Edits to a minibinder against 3-hydroxyisobutyryl-CoA hydrolase

The target was 3-hydroxyisobutyryl-CoA hydrolase from Gammaproteobacteria.

Target sequence: MAHSVLFENLATTNGKFVGQAILNVEGTLNSLTLEMVDLLLDQLAVWQSDESVVAIFIRGAGEKALCAGGDVQALHQSSVSQPGGPCEYAETFFEREYRLDYLLHTYCKPTIVWGHGIVMGGGLGILAACKHRIVTEKTRIAMPEVTIALFPDVGGSYFLNKMPGYCGRFLALTAASINAVDSVYAGLADYCLNHEQYDRLCETLLQLSWSGDRLEDDRLISRAIQELGDSAVEKMPAGNLENHQTQIDYLCEGDDVVVIADRIAALTTDDKWLSKAKVGLAGGSPLAIKWIFRQLNLAKGLPLKDIFQSELSLGTNIMRHPEFAEGVRALLIDKDQSPNWQIADLDSVSEDAVAAFFQAPWPQNPLADL

Starting minibinder sequence: MDRILERLLELMPEEFRRRFRELMSNPGVTNQDVVDLLFEMIDKDPGDEELWDILLDFVFYNII

Computed backbone of the complex, before any changes:
């Protein structure tokens, strides 16, 4: 089928099925569209009620990416077509995407994701939401939203806040990318396998003694994937998060994001990963830097459903404001990499300007029913 | 794009440099052709931080 998501029930050797979903838009490295989100929501509902389906397996088509993000061009078109909002497509997209992410986080059956290659933005939202999250020596993860005046959404304020020390702040503010070792250290992934072990993984999963009991089947999955991964550790490139934890904590501690940004901007280093992080922060919208920091602080300790509700409020307000559209214009449309932010200096962004993005844009949150 | 190209040429092993110049001179070249070459280079050294930075920048600016 030429659909944007492919679904297949894979027969196990003991008469059950693993429901496979393949993100299937290789031309955009499997970036999520509203159609893909709705297809996933519909099929997950079917698999949820199908007693013969014991687990869900998610991957991206091809060899390059699980999912490189969302349909940013469509979001931009929605934002510019309806200045001040409601931005019908964009606001629907976020509401549906966050329903999908919440469904995956709370799914009643084991979820397994092959996090190969590029995993960015909305792709990380899917990966982070699964129970059994596999990464490889060829995995690269990022949340680059600050550079287009968005924020790490899709549950980002949940999973970034769970990272060691201030790693979550650092990644959100700088858009720094991380590898498989980093993602396991950060609690974003559970297993490292080599890229070449994909067929062995699939074979192993189909040969498990699936019981249909969630706890037993999660244990079987974990044991089998851990055994496959015993040889993979020696091929993993070194990470950056643990090696820089003390520096990250120094840079990102405190309650004043202007001070944090100043420390990062003043960083002198020969380290290429840290040098790129400086560039990422410097390219970010000053408004976005402050709403990212506020959202991360707001979300600490909140239940997951409240986090998605708060993310939808922020995301909706961002779509209705011109800053995101300018970020996308500069990167994707005109490609001049020179966004004209409405406020050029971070210290000039008032608390009232930031607070406006946290006012509920509706009488009822569309995700109140989670 | 020109700055991404210059960074890439500086990092590029000689075996890829001729291929890259030829690719970029082809009027029919696509963004996927560039991504394919970058992934091939990364396959030889998945730990190369600068190659990953270039690939992610290229993807972010040109693919999504």
């Amino acid at each position: 089928m030429a659909h944007s998501v492919l679904f297949e029930n894979l027969a196990t050797t003991n008469g059950k099925f693993v429901g496979q979903a393949i993100l299937n838009v290789e031309g955009t490295l499997n970036s999520l569209t509203l159609e893909m989100v709705d297809l996933l929501l519909d099929q997950l509902a079917v698999w949820q009620s199908d007693e013969s389906v014991v687990a869900i397996f998610i991957r991206g088509a091809g060899e390059k990416a699980l999912c490189a993000g969302g349909d940013v061009q469509a979001l931009h078109q929605s934002s510019v077509s309806q200045p001040g909002g409601p931005c019908e497509y964009a606001e629907t997209f976020f509401e549906r995407e966050y329903r999908l992410d919440y469904l995956l986080h709370t799914y009643c059956k084991p979820t397994i994701v092959w996090g190969h290659g590029i995993v960015m933005g909305g792709g990380l939202g899917i990966l982070a939401a699964c129970k059994h999250r596999i990464v490889t020596e060829k995995t690269r993860i990022a949340m680059p939203e600050v550079t287009i005046a968005l924020f790490p959404d899709v549950g980002g304020s949940y999973f970034l806040n769970k990272m060691p020390g201030y790693c979550g702040r650092f990644l959100a503010l700088t858009a720094a990318s991380i590898n498989a070792v980093d993602s396991v250290y950060a609690g974003l992934a559970d297993y490292c396998l080599n890229h070449e072990q994909y067929d062995r993984l699939c074979e192993t999963l189909l040969q498990l003694s699936w019981s249909g009991d969630r706890l037993e089947d999660d244990r079987l999955i974990s044991r089998a994937i851990q055994e496959l991964g015993d040889s993979a550790v020696e091929k993993m490139p070194a990470g950056n998060l643990e090696n820089h934890q003390t520096q990250i904590d120094y840079l990102c501690e405190g309650d004043d994001v202007v001070v944090i940004a100043d420390r990062i901007a003043a960083l002198t280093t020969d380290d290429k990963w840290l040098s790129k992080a400086k560039v990422g922060l410097a390219g970010g919208s000053p408004l976005a830097i402050k709403w990212i920091f506020r959202q991360l602080n707001l979300a600490k300790g909140l239940p997951l459903k409240d986090i998605f509700q708060s993310e939808l409020s922020l995301g909706t307000n961002i779509m209705r404001h011109p800053e995101f559209a300018e970020g996308v214009r500069a990167l994707l449309i005109d490609k001049d990499q020179s966004p004209n932010w409405q406020i050029a200096d971070l210290d000039s962004v008032s608390e009232d300007a930031v607070a406006a993005f946290f006012q509920a844009p509706w009488p009822q949150n569309p995700l109140a029913d989670l | 794009m020109d700055r991404i190209l210059e960074r890439l040429l500086e990092l590029m092993p000689e075996e890829f440099r001729r291929r890259f110049r030829e690719l970029m001179s082809n009027p029919g070249v696509t963004n996927q052709d560039v991504v394919d070459l970058l992934f091939e280079m990364i396959d030889k050294d998945p730990g190369d931080e600068e190659l990953w930075d270039i690939l992610l920048d290229f993807v972010f600016y040109n693919i999504i």

All structures and binding outcomes here came from computed models of the complex, and none was measured.

1. The variant with G47W, W52D, F60V and I64S ranked far worse than the starting design, which remained the running best. The binder's Phe60 had rested against a nonpolar patch of target Pro144, Ile148 and Leu331, whereas the smaller valine reached only Pro144 and Met120. Binder Asp52 formed a salt bridge with target Arg140 but lost tryptophan's contact with Lys138, and serine at the binder's end only grazed target Ala68. The new tryptophan's contacts around target Pro237 apparently could not repay the lost packing.

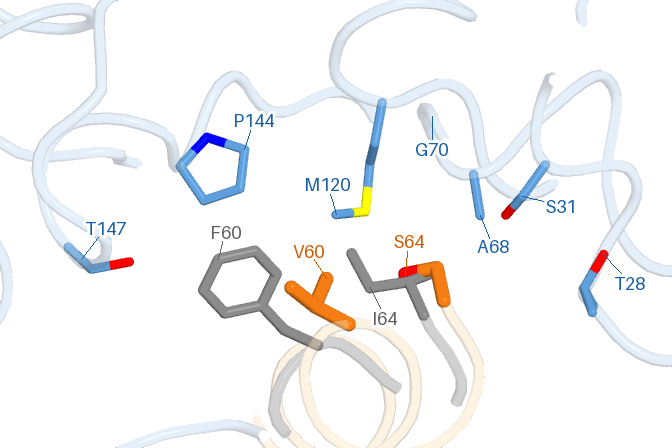
Binder edits I64S and F60V, with old side chains in gray, new ones in orange and target residues, including Ala68, Met120 and Pro144, in blue. The close-ups each come from a single predicted structure, whose polar contacts are dashed; the discussion ignores those that don't recur across predictions.

2. Predicted binding improved with P46V, I54V, Y61Q and I63V, and this variant became the running best. Binder Gln61 kept tyrosine's contact with target Leu331 and added a hydrogen bond to Gln337, a natural pairing of amides. Binder Val63 still lay against target Thr28 and Leu29, while Val46 and Val54 of the binder had no steady partners. The new bond may have helped, but contacts around target Lys138 also rearranged, and no edit was tested alone.

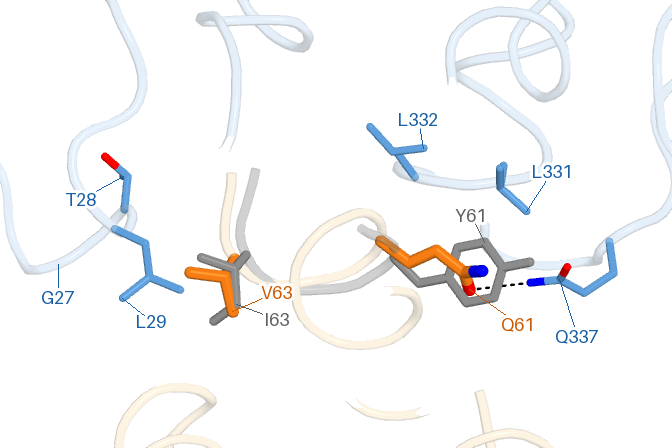
Y61Q and I63V beside target Thr28, Leu29, Leu331 and Gln337.

3. Combining F39N, V59N and Q61M gave a variant that ranked far worse. In the running best, binder Phe39 and Val59 both touched target Ile118, with the valine also meeting Leu29 and Met120. Polar asparagines would be expected to suit this greasy surface poorly, and methionine cannot reproduce glutamine's hydrogen bonding. However, the variant could not be placed reliably on the target, so its contacts were unknown.

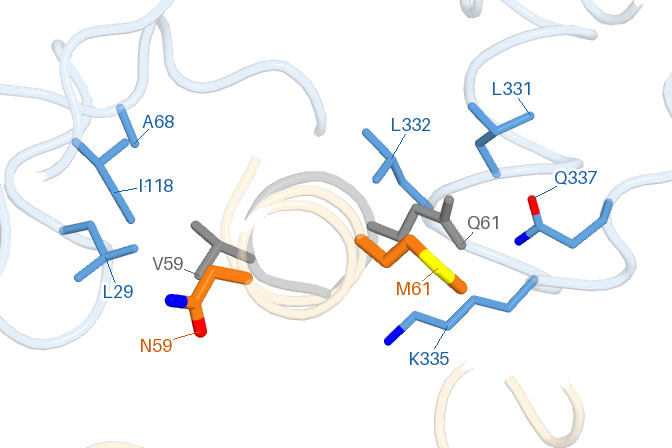
Q61M and V59N, shown with target Leu29, Ile118, Leu331 and Gln337.

4. With V35L, D43F, W52D and N62V, predicted affinity fell. Binder Trp52 had lain against target Lys138 and Arg140, whose long, positively charged side chains suit an aromatic ring, and aspartate made no lasting contact in its place. That loss may have outweighed the new contacts of binder Leu35 with target Leu29 and of binder Phe43 with target Glu63, Lys138 and His195.

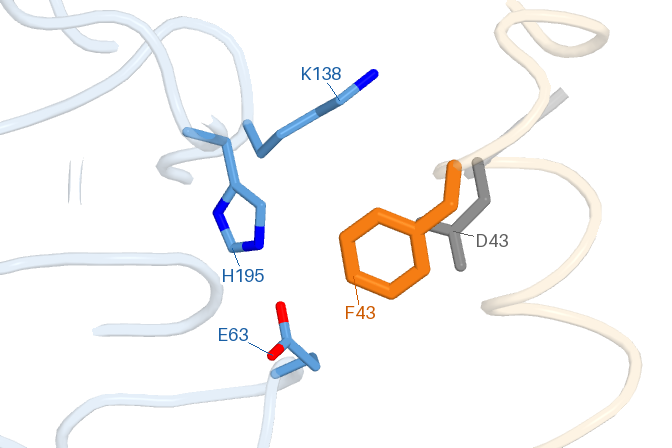
D43F with target Glu63, Lys138 and His195.

5. The edits M41V, I42P, F58Y and I64T reduced predicted binding. Binder Ile42 had touched target Lys138 and hydrogen-bonded to it through the backbone, and proline did neither. Proline also tends to disrupt helices, which made this edit in the binder's third helix a plausible cause. Binder Thr64 kept contact with target Ala68 but not Ser31, and binder position 58 stayed off the interface.

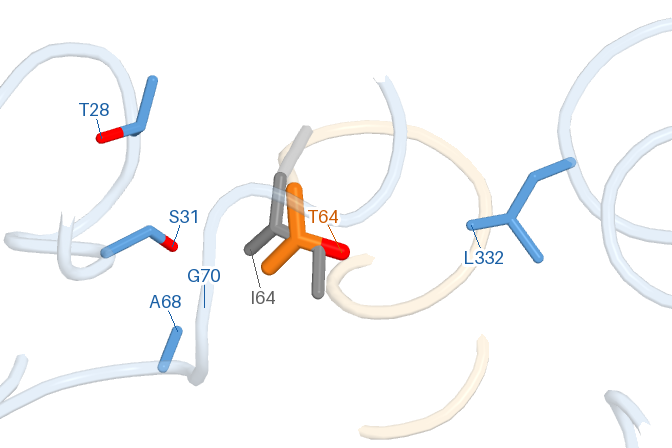
I64T near target Ser31, Ala68 and Gly70.

6. A variant carrying M1R, F60L, Q61Y and N62T was predicted to bind far worse. Binder Phe60 had spanned target Pro144, Ile148, Leu331 and Leu332, but leucine retained only Pro144. Restoring binder Tyr61 removed the hydrogen bond to target Gln337, although a backbone bond to Lys335 appeared. The other edited residues only skimmed the target, so the changes at binder positions 60 and 61 seemed the likelier source of the drop.

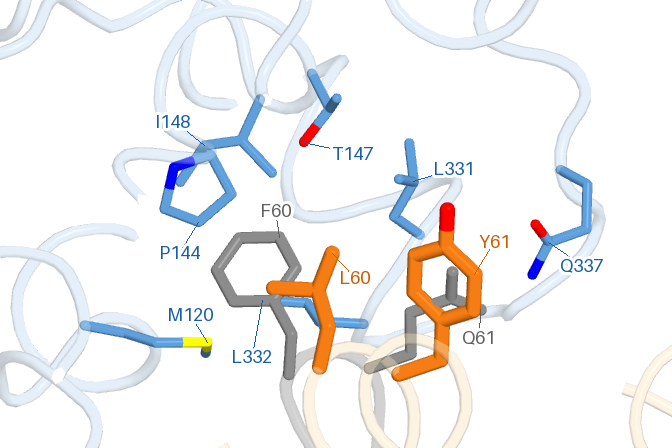
F60L and Q61Y alongside target Pro144, Ile148, Leu331 and Gln337.

7. Predicted affinity rose with R3P, M41V and E49D, and all three were carried forward in the new running best. Binder Asp49 preserved glutamate's salt bridge to target Arg140 and added a hydrogen bond to Asn240, while the other edited residues had no steady target contact. Nearby, binder Val46 settled against target Glu137 and Pro237, and target Lys138 switched from binder Ile42 and Asp45 to Asp43. The shorter acid may have seated this region better, though its effect was not isolated.

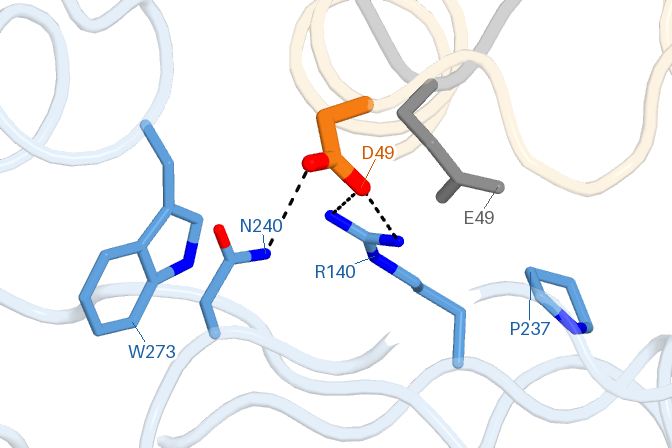
E49D among target Arg140, Pro237, Asn240 and Trp273.

8. Together, D43G, L55N, L56H and Q61A ranked far worse than the new running best. Glycine removed the salt bridge to target Lys138, and alanine gave up the hydrogen bond to target Gln337. Binder Leu56 had nestled against target Ile118 and Arg140, whereas the more polar histidine met Met120 instead. With polar and nonpolar contacts disappearing at once, the damage could not be assigned to one edit.

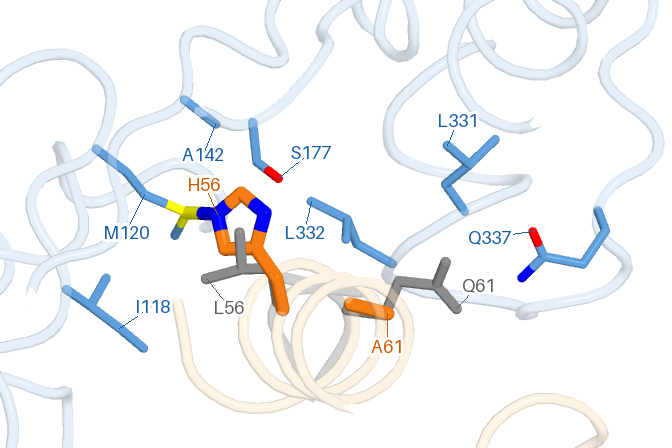
L56H and Q61A with target Ile118, Met120, Leu331 and Gln337.

9. After Q32K, E50Y, V63S and I64T, predicted binding was greatly reduced. Binder Ser63 gained a backbone hydrogen bond to target Ser31 but lost valine's nonpolar contact with Leu29. Binder Tyr50 only brushed target Lys272, where glutamate had rested, and binder Lys32 found no steady partner. New backbone hydrogen bonds from binder Thr64 to target Val72 and Gln73 did not rescue the variant, suggesting that they were a poor trade for the side-chain contacts.

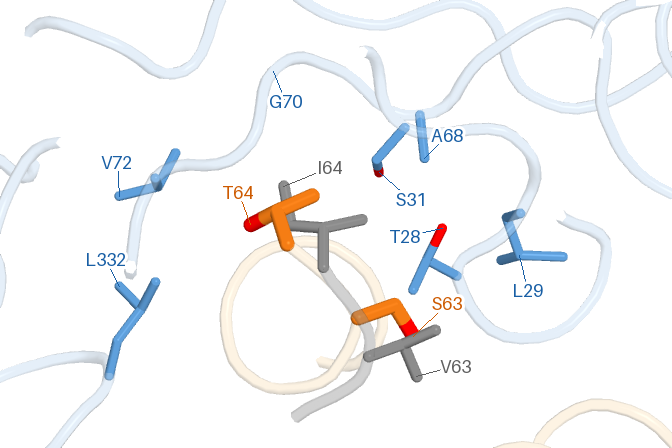
I64T and V63S beside target Thr28, Leu29, Ser31, Ala68 and Val72.

10. The combination of Q32N, G47Y, L56F and V63L ranked far worse. Binder Phe56 kept leucine's contacts with target Ile118 and Arg140 and extended to Met120, Ile141 and Ala142. Meanwhile, binder Leu63 lost target Thr28, binder Ile64 lost target Ser31, and binder Val46 left target Glu137 and Pro237 as the new tyrosine met that proline. The bulkier side chains may have shifted the binder, gaining local contact at the expense of overall fit.

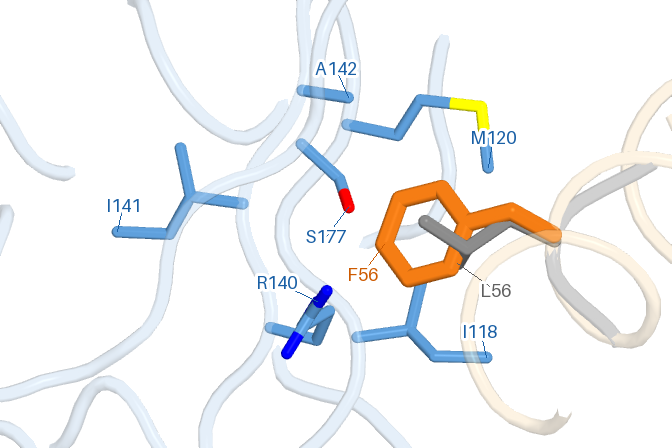
L56F amid target Ile118, Met120, Arg140, Ile141 and Ala142.

11. E50D, L56F and D57A yielded a variant predicted to bind worse. Binder Phe56 made the same broad contacts as in the previous variant, again without a net benefit. Alanine removed the salt bridge from binder Asp57 to target Lys276, although binder Asp50 and Asp53 now paired with that lysine. Since the lost bridge had replacements, the contacts did not clearly explain the decline.

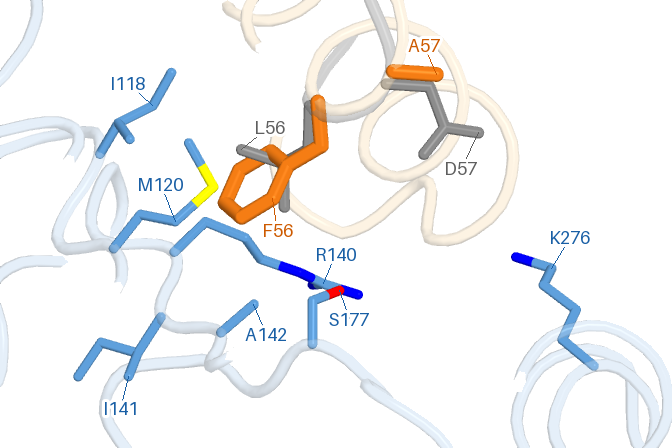
L56F and D57A, shown with target Ile118, Arg140 and Lys276.

12. Predicted affinity fell sharply with Q32V, D49E, L56T and D57P. Proline eliminated the salt bridge to target Lys276 and probably strained the binder's fourth helix, which supplied much of the interface. Binder Thr56 and Val59 both lost touch with target Ile118. Binder Glu49 kept the same bonds to target Arg140 and Asn240 as aspartate, making it a less likely cause and showing that either acid could reach both partners.

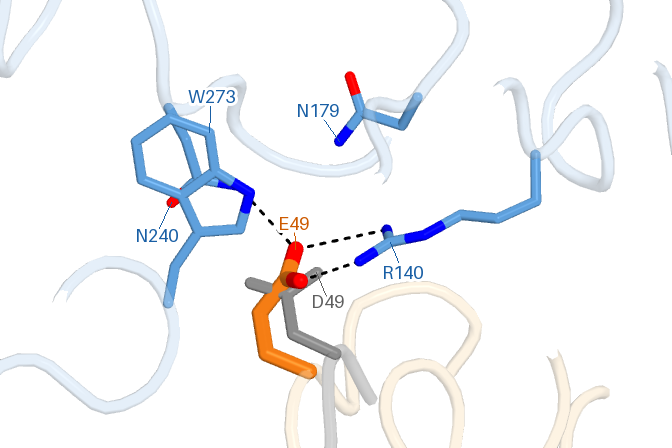
D49E near target Arg140, Asn179, Asn240 and Trp273.

13. V35L, F39K, D53A and F60L left predicted binding essentially unchanged, and the running best was kept. Binder Leu60 retained only target Pro144, binder Ala53 lost the bonds to target Arg140 and Ser177, and binder Lys39 sat near the like charge of target Lys138. Gains may have offset these costs: binder Leu35 reached target Leu29, binder Trp52 met target Ile118, and binder Gln32 bonded to the target backbone at Glu26 and Gly27. Neither phenylalanine was indispensable in this combination.

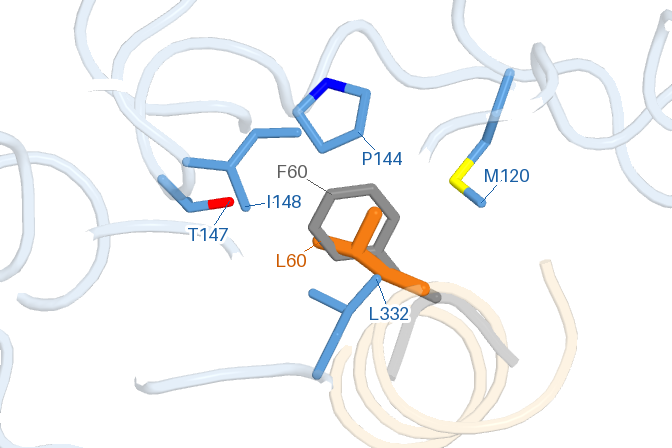
F60L beside target Pro144, Ile148 and Leu332.

14. The variant with L11V, I42L and I64T ranked about the same and was not carried forward. Binder positions 11 and 42 had no steady target contact before or after, and both remained hydrophobic. Binder Thr64 still met target Ala68 while losing Ser31. This tolerance suggested that I64T had not been the main problem in variants 5 and 9.

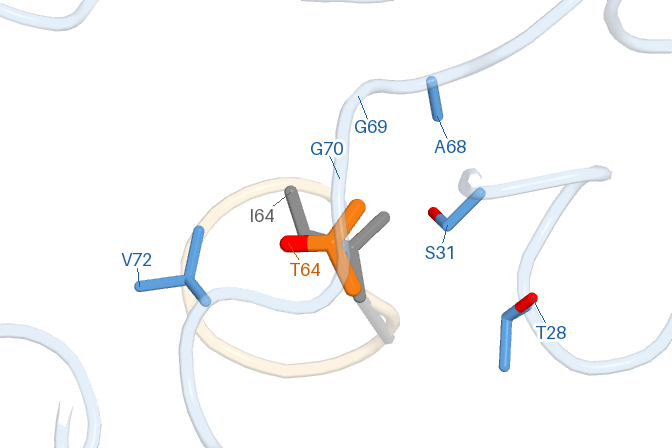
I64T with target Ser31, Ala68, Gly69 and Val72.

15. Predicted binding was reduced by D36N, D49A, F60Y and V63E. The first two edits removed salt bridges to target Lys64 and Arg140, although asparagine still hydrogen-bonded to the lysine. Binder Glu63 left target Thr28 and Leu29 for Val72 and Gln73, bringing its negative charge close to target Asp71, and binder Ile64 lost its contacts. Binder Tyr60 still covered target Pro144 and Ile148, so the altered charges seemed the likelier explanation.

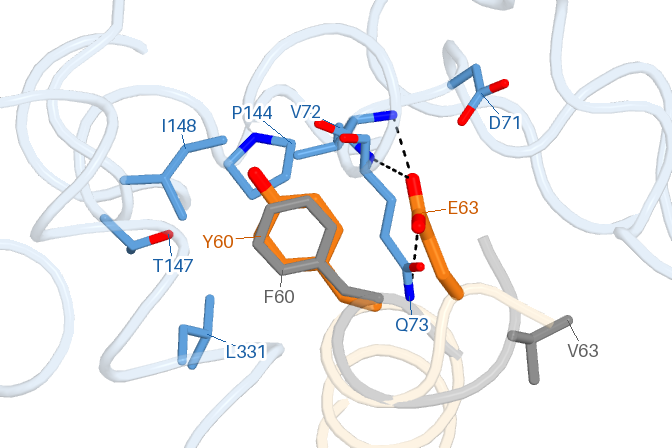
F60Y and V63E among target Asp71, Val72, Gln73, Pro144 and Ile148.

16. With D43E, V46K, D49S and F60L, the design ranked far worse. Binder Glu43 preserved the salt bridge to target Lys138, but binder Lys46 lost target Glu137 and Pro237, and binder Ser49 lost the bonds to target Arg140 and Asn240. Binder Leu60 again reached only target Pro144. Because variant 13 had tolerated that leucine, the losses at binder positions 46 and 49 probably contributed.

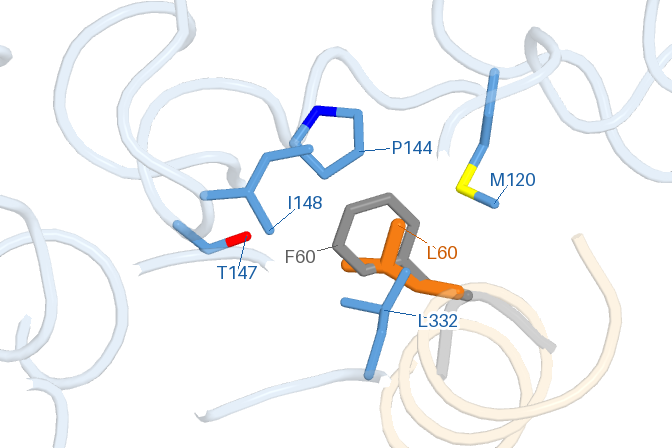
F60L, shown with target Met120, Pro144, Ile148 and Leu332.

17. Predicted affinity held about level with Q32E, L38F and I64T, leaving the running best in place. Binder position 32 only grazed the target with either side chain, and position 38 made no steady contact. Binder Thr64 once more kept target Ala68, consistent with a chain end that could accept threonine in place of isoleucine.

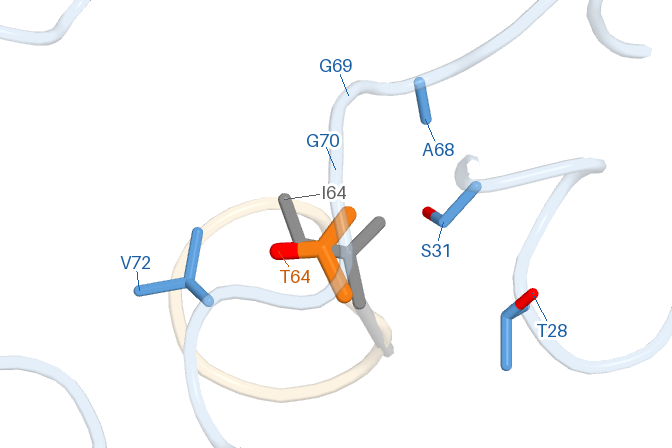
I64T alongside target Thr28, Ser31, Ala68 and Gly70.

The overall best was variant 7, which combined R3P, M41V, P46V, E49D, I54V, Y61Q and I63V. It ranked better than the starting design, and its interface was predicted with confidence.

Final sequence: MDPILERLLELMPEEFRRRFRELMSNPGVTNQDVVDLLFEVIDKDVGDDELWDVLLDFVFQNVI

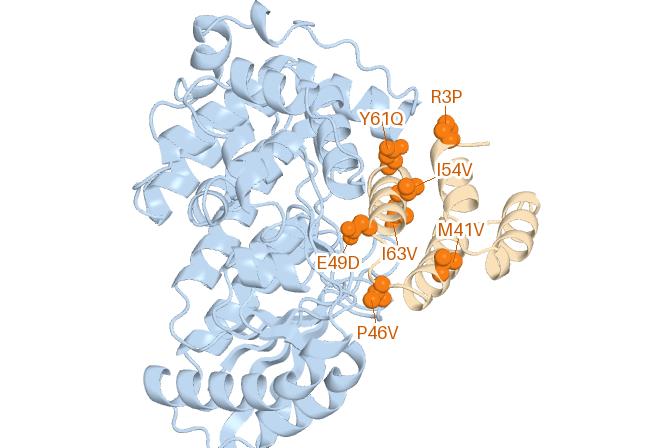
The whole final complex, with the target in pale blue, the binder in pale orange and side chains that differ from the start as orange spheres.

The predictions favored a binder whose fourth helix laid well-sized nonpolar side chains against the target. Binder Leu56 and Val59 covered target Ile118, binder Val63 met target Thr28 and Leu29, and binder Trp52 lay along target Arg140. An aromatic ring at binder position 60 covered the target's Pro144 and Ile148 patch more fully than smaller residues, although leucine was tolerated in one combination.

Around these contacts, the models favored acids facing the target's positive charges: binder Asp36, Asp43, Asp49 and Asp57 paired with target Lys64, Lys138, Arg140 and Lys276, respectively. Glutamine suited binder position 61, where it could both touch target Leu331 and hydrogen-bond to Gln337.

Since edits always came in groups, the lessons for single positions remained inferences. The predictions argued against proline at binder positions 42 and 57, aspartate at 52, loss of the acid at 49, polar residues at 56, 59 or 63, and extra bulk at 56. They generally favored keeping the nonpolar fit and its surrounding salt bridges together over adding new contacts at their expense.